# Substitutions in a nanobody against a helix-turn-helix regulator

The starting design is a 122-residue nanobody that sets all three CDR loops against a largely helical face of its target, a helix-turn-helix transcriptional regulator from Eubacteriales. All structures and binding effects here are computed, not measured.

Target sequence: MNVTYKKLWKLLIDKQITAADIRRATELSSCTMSKLRHDEPVSITVLLKVAAVLDCDISDMCEFEKSSVDR

Starting nanobody: QVQLQESGGGLVQAGGSLRLSCAVSGSTGRISRVDWYRQAPGKQRELVASLIGDHYTEYADSVKGRFTITRDNAKNTVYLQMNSLKPEDTAVYYCHAVEMEPGSPDEEYHYWGQGTQVTVSS

A model of the two together, with the target as the first chain:
């Protein structure tokens, strides 16, 4: 089971908010932003900060993917 | 192209109020962020207020509780309501806007207005 943040990046496009403005508002490190870009797990605290800026729920930003689906 | 037009500056007595306006034109897209900066004579330009998206706001400590940034999407205009003005608030106030490249949240464009003078007399 893996996490994906594809919903987050689509939400930024839909709301027309830049990744730089998210980082500015949340004060997240470049390392944490890289994790979000590369679908690596981040803490719930990170997701809370991003959700506050976007006025959204955690389900709007991420979902779980199965590591392999054969069939 | 995005164009910014500030208005609402002027001379006001200490303790008074002004509302600055920043009208945004020349773009069919939405603006990611609008900021108000100010620059007093002999000082560096400083951030006063930020509005990211439609509702997320930040303020400089020196203006918290006195200034409020808001947006009217129907008029495509951002306001800075300045209450309880002090002589120290005297400056040229600049509107600054950030536009996201369509479909690319990693690319942004920056625009500045010409500024509007605010003078607070004691």
């Amino acid at each position: 089971m893996n996490v994906t943040y594809k919903k987050l990046w689509k939400l930024l496009i839909d709301k027309q908010i830049t990744a730089a403005d998210i980082r500015r508002a949340t004060e997240l490190s470049s390392c944490t932003m890289s994790k979000l870009r590369h679908d690596e797990p981040v803490s719930i605290t990170v997701l809370l900060k991003v959700a506050a800026v976007l006025d959204c729920d955690i389900s709007d930003m991420c979902e779980f993917e199965k590591s392999s689906v054969d069939r | 192209q995005v164009q910014l037009q500030e208005s609402g500056g002027g001379l006001v007595q200490a303790g008074g109020s002004l509302r600055l306006s920043c009208a945004v034109s020349g773009s069919t897209g939405r603006i990611s962020r609008v900021d108000w900066y100010r620059q007093a004579p002999g000082k560096q330009r400083e951030l006063v207020a930020s509005l990211i998206g439609d509702h997320y706001t930040e303020y400089a400590d020196s203006v918290k509780g006195r200034f409020t940034i808001t947006r009217d999407n129907a008029k495509n205009t951002v306001y800075l309501q300045m209450n309880s003005l002090k002589p120290e608030d005297t400056a040229v106030y600049y509107c600054h806007a950030v536009e996201m490249e369509p479909g690319s949240p990693d690319e942004e464009y920056h625009y500045w207005g010409q500024g509007t003078q605010v003078t607070v007399s004691s």

Numbering runs sequentially along each chain and follows no antibody scheme. CDR1 lies along the target's Gln16–Thr18 loop and reaches Asp21 and Arg24 on the following helix. CDR2 shares that helix and extends to target Val53 and Asp55. CDR3 covers target Leu12, Ile13 and Thr18, and its Asp106 forms a salt bridge with target Arg37. This design is the first baseline, and a mutant replaces the baseline only when predicted to bind better.

## R33Y

The R33Y mutant's predicted grip on the target is far looser than before. Arg33 in CDR1 lies against target Asp21 and Arg24 and forms a salt bridge with the aspartate. With tyrosine, the complex cannot be modelled reliably. Losing the bridge probably costs more than is gained by removing a positive charge from beside Arg24.

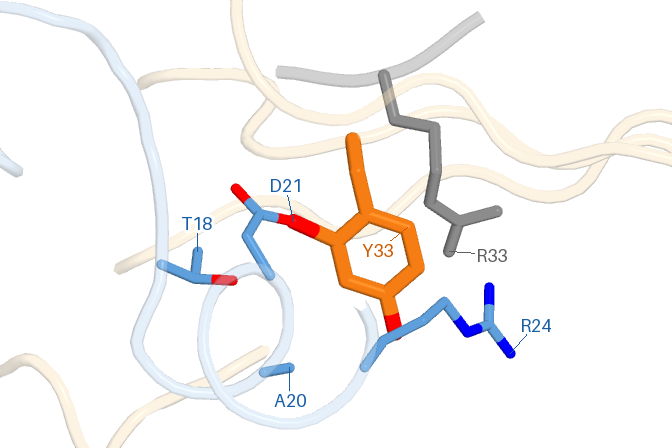
R33Y near target Thr18, Ala20, Asp21 and Arg24, with the old side chain gray, the new one orange and target residues blue. These views use one predicted model apiece and draw its polar contacts as dashes; some don't hold up in repeat predictions, and the text doesn't count them.

## R30I and P102E

The computed verdict on R30I with P102E is reduced binding. In CDR1, Ile30 still rests against target Gln16 but lacks the backbone hydrogen bond Arg30 makes to it. Position 102 in CDR3 has no lasting contact either way. Elsewhere, binder Asp35 gains a salt bridge to target Arg24, and binder Ile52 trades target Ala25 for Ile17, while Ser32 and Tyr56 lose hydrogen bonds to the target backbone. The interface seems to shift, though neither substitution can be singled out.

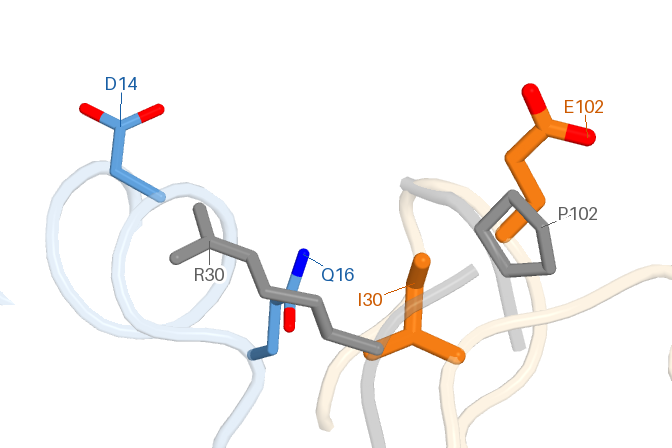
R30I and P102E, with target Asp14 and Gln16.

## I52T and Y56F

Taken together, I52T and Y56F appear to favor binding in the model. In CDR2, Ile52 presses against target Asp21 and Ala25, whereas the smaller threonine only grazes Ile17, Asp21, Arg24 and Val53. Phe56 gives up the tyrosine's hydrogen bond to the target Ala25 backbone but stays against Ala25 and Val53. A small polar residue may suit the charged helix, and a plain ring the nonpolar patch, but their contributions cannot be separated. Both enter the baseline.

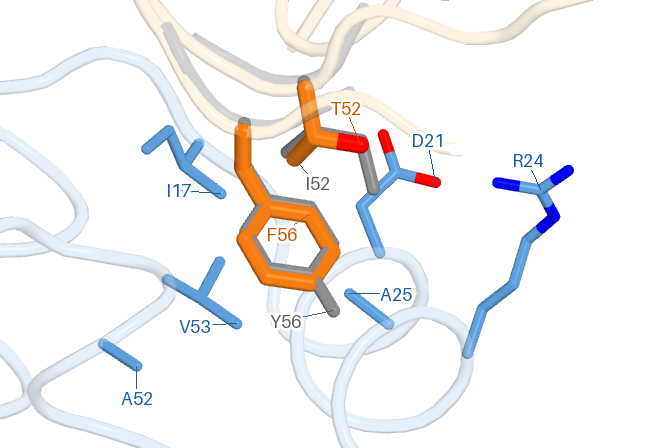
I52T and Y56F among target Ile17, Asp21, Arg24, Ala25, Ala52 and Val53.

## E101H

The E101H mutant is predicted to hold the target more loosely than the baseline does. Neither glutamate nor histidine makes a persistent contact from this CDR3 position, so the contacts do not explain the loss.

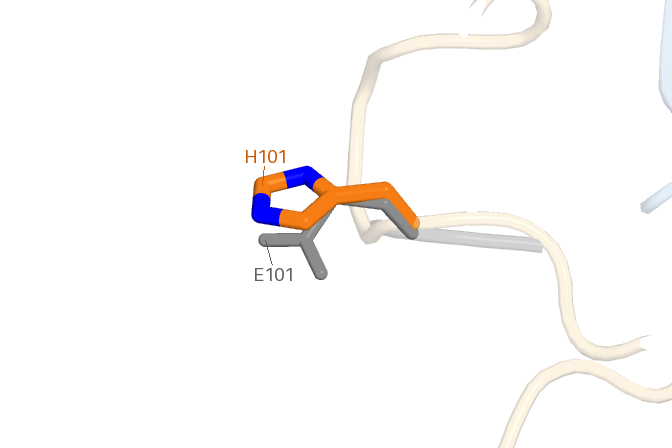
E101H, with no target residue near enough to draw.

## G103D

For G103D, the modelled verdict is reduced binding. Glycine and aspartate alike only brush target Ile13. The unchanged contact offers no explanation, though CDR3 may need glycine's flexibility, or a carboxylate may sit poorly beside isoleucine.

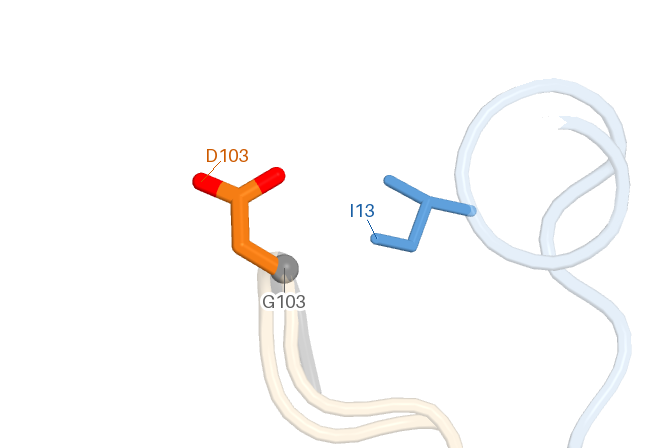
G103D beside target Ile13.

## R30Y

On its own, R30Y is predicted to disfavor binding. In the current baseline, Arg30 simply leans on target Gln16, and tyrosine does likewise. Binder Gly29 even gains a backbone hydrogen bond to that glutamine, so the contacts leave the decline unexplained.

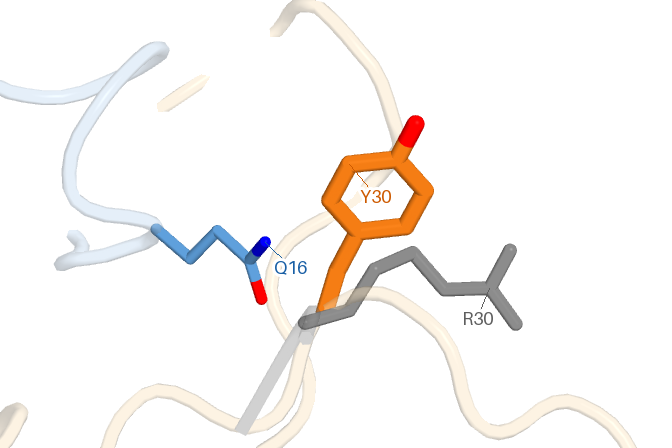
R30Y beside target Gln16.

## S32N

The S32N mutant's modelled grip is far looser than the baseline's. Ser32 in CDR1 tucks against target Ile17 and hydrogen-bonds to both Asp21 and the Thr18 backbone. The mutant has no dependable binding geometry, which suggests that asparagine, although polar, is too large to make the same bonds in this space.

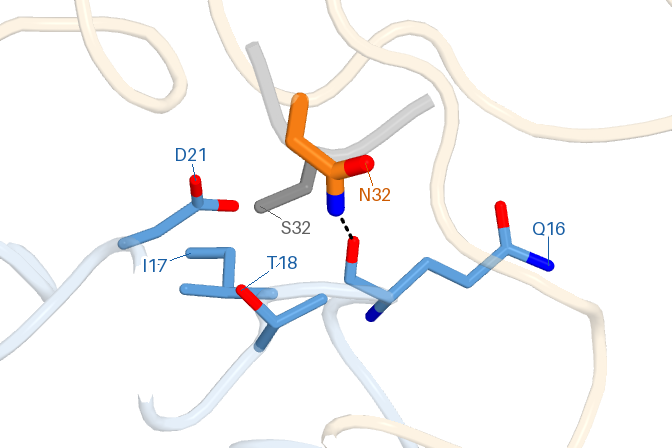
S32N with target Gln16, Ile17, Thr18 and Asp21.

## R33E

The predicted verdict on R33E is sharply reduced binding, and the nanobody cannot be placed with confidence. Glutamate might in principle pair with target Arg24, but it would also replace the salt bridge to target Asp21 with repulsion. Alongside R33Y, this points to Asp21 as the partner that matters here.

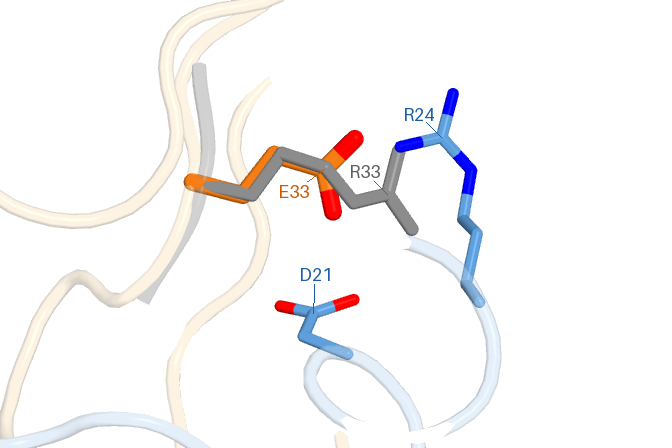
R33E laid onto the earlier design's pose, with target Asp21 and Arg24.

## G53W and E107D

As a pair, G53W and E107D appear to disfavor binding strongly in the model. In the baseline, Gly53 of CDR2 just reaches target Ile17, and Glu107 of CDR3 just reaches target Thr18. No convincing complex emerges for the mutant. An indole in place of glycine could well crowd the interface, but the shorter acid at 107 may also contribute.

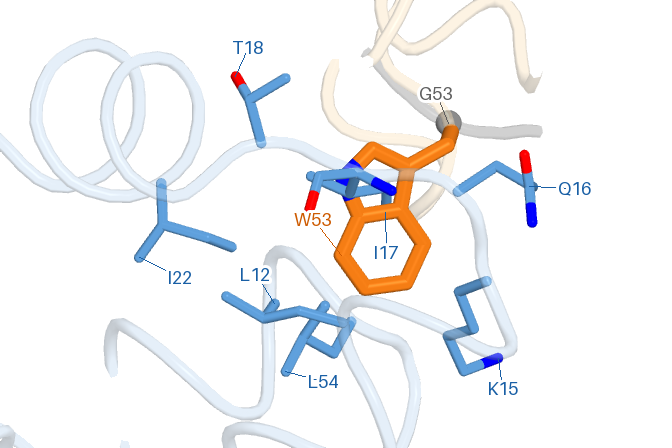
G53W laid onto the earlier design's pose, among target Leu12, Lys15, Gln16, Ile17, Thr18, Ile22 and Leu54.

## G29E and F56W

With G29E and F56W, the predicted grip is about as tight as before. Position 29 in CDR1 skims target Gln16 with either residue. Trp56 keeps the phenylalanine's contacts with target Ala25 and Val53 and adds Ala52. The patch seems to accept a larger ring, but the pair brings no net gain and is not carried forward.

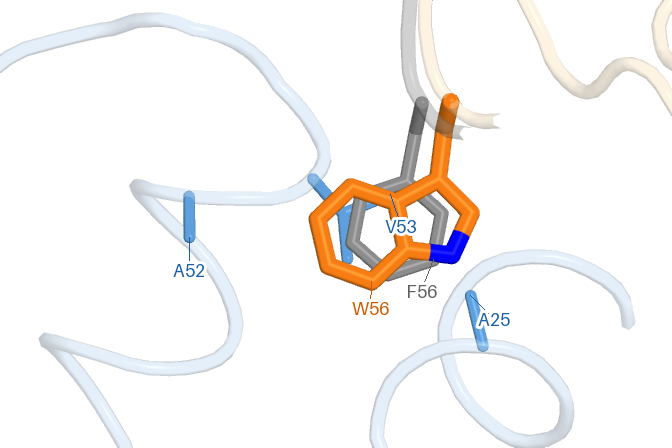
F56W against target Ala25, Ala52 and Val53.

## H55N and M100A

The computed verdict on H55N with M100A is greatly reduced binding. In the baseline, His55 of CDR2 rests on target Asp55 and hydrogen-bonds to the Ala52 backbone, and asparagine exchanges these for a hydrogen bond to Asp55. Met100 of CDR3 spans target Ile13, Gln16 and Thr18, while alanine reaches only Gln16. Lost methionine packing is a plausible cause, although both sites change at once.

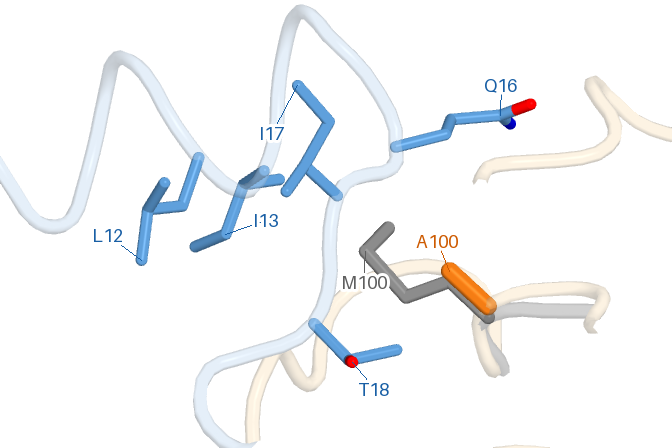
M100A with target Leu12, Ile13, Gln16, Ile17 and Thr18.

## H55W

By itself, H55W is expected to disfavor binding. Tryptophan spreads over target Ala52 and Val53 as well as Asp55, and its hydrogen bond goes to the backbone of Val53 instead of Ala52. The broader contact does not account for the loss. Perhaps the compact histidine simply fits with less strain.

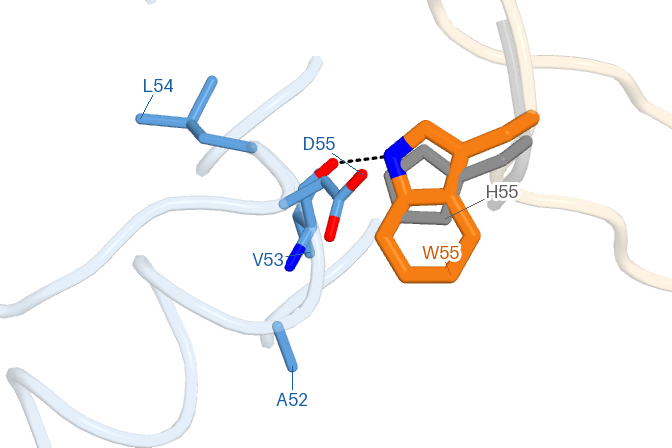
H55W beside target Ala52, Val53, Leu54 and Asp55.

## R33G and G103D

The mutant combining R33G and G103D has a far looser predicted grip, with no trustworthy placement on the target. Glycine cannot supply Arg33's packing or its salt bridge to target Asp21. G103D, near target Ile13, is already unfavorable alone, but less severely, so losing the arginine probably adds to the damage.

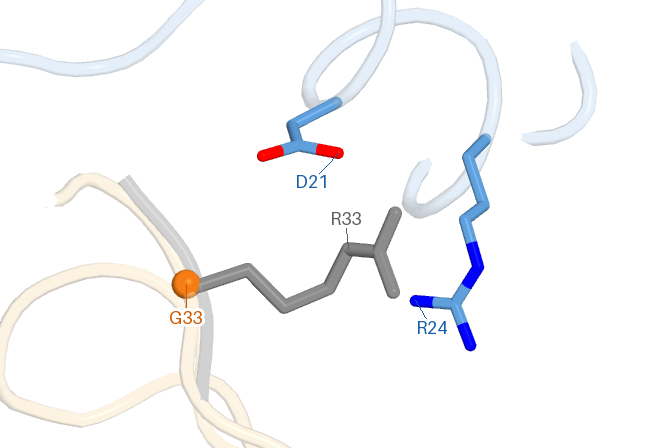
R33G laid onto the earlier design's pose, with target Asp21 and Arg24.

## R30G

The modelled verdict on R30G is improved binding. Arg30 lies against target Gln16, whereas glycine hardly meets it, so added contact is not the reason. Since tyrosine fares worse here, as does isoleucine in a double mutant, CDR1 may benefit from less bulk or more backbone freedom. R30G joins I52T and Y56F in the baseline.

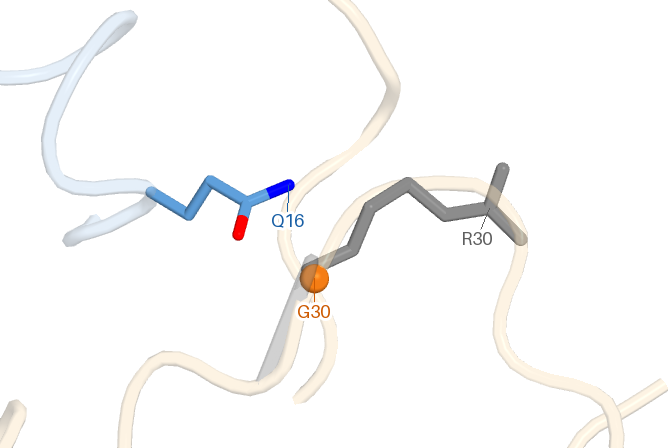
R30G beside target Gln16.

## E58K and P102E

Together, E58K and P102E appear binding-neutral in the prediction. In this baseline, Glu58 of CDR2 forms a salt bridge with target Arg24. Lysine instead hydrogen-bonds to the target Ala25 backbone, which may compensate. Binder position 102 again has no stable contact, and neither substitution is kept.

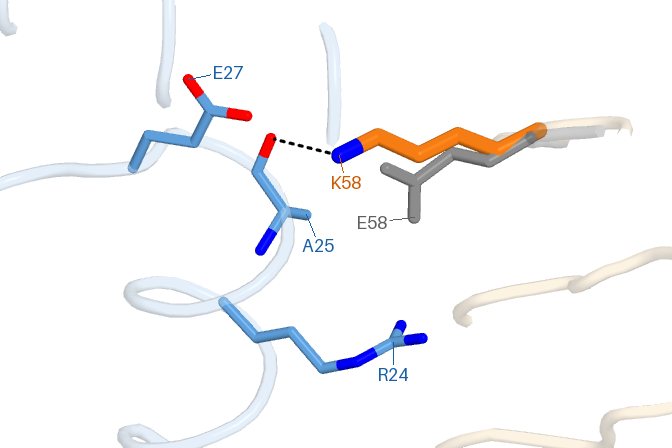
E58K with target Arg24, Ala25 and Glu27.

## G29S and E58G

With G29S and E58G, the computed grip is looser than the baseline's. Binder Ser29 gains a backbone hydrogen bond to target Gln16, which glycine only skims, while Gly58 loses the salt bridge to target Arg24. Unlike lysine, glycine offers no replacement contact at 58. That may explain the decline, although neither substitution is tested alone.

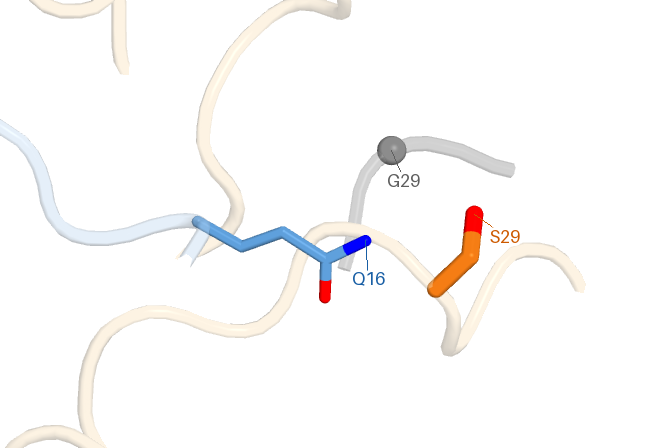
G29S beside target Gln16, with the old binder laid onto the new pose.

## The final design and what the target wants

The best design carries R30G, I52T and Y56F. It is predicted to bind far better than the starting nanobody, with moderate confidence in the modelled interface.

Final sequence: QVQLQESGGGLVQAGGSLRLSCAVSGSTGGISRVDWYRQAPGKQRELVASLTGDHFTEYADSVKGRFTITRDNAKNTVYLQMNSLKPEDTAVYYCHAVEMEPGSPDEEYHYWGQGTQVTVSS

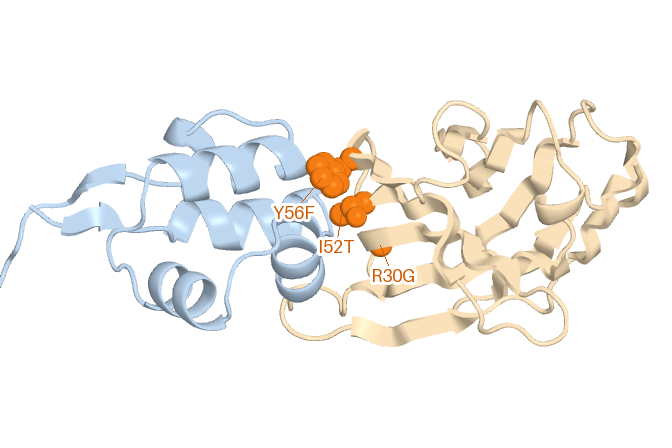
The whole final complex, with the target pale blue, the binder pale orange and side chains that differ from the start as orange spheres.

The predictions favor a binder anchored on the target's Gln16–Thr18 loop and the Asp21–Arg24 face of the adjoining helix. In CDR1, that means a small hydroxyl side chain at 32 and an arginine at 33 to pair with target Asp21. Every mutant altered at either position loses a reliable binding geometry. Nearby, position 30 does best as glycine.

In CDR2, the favored arrangement meets target Arg24 with polar partners: Ser50 and Thr52 hydrogen-bond to it in the final model, and Glu58 supplies a salt bridge, though lysine seems tolerated there. An aromatic ring at 56 covers target Ala25 and Val53 and appears to need no hydroxyl, while histidine is the best residue tried at binder position 55.

In CDR3, the predictions support keeping the long Met100 over the target loop. Pro105 rests on target Leu12 and Ile13, Asp106 pairs with target Arg37, and Glu108 hydrogen-bonds to target Thr18, but no substitution tests these three.

The predictions argue against aspartate at binder position 103, histidine at 101, large rings at 30 and 55, and probably bulk at 53. Extra contact alone does not reliably improve modelled binding, and the gains here come with smaller side chains around a preserved polar core.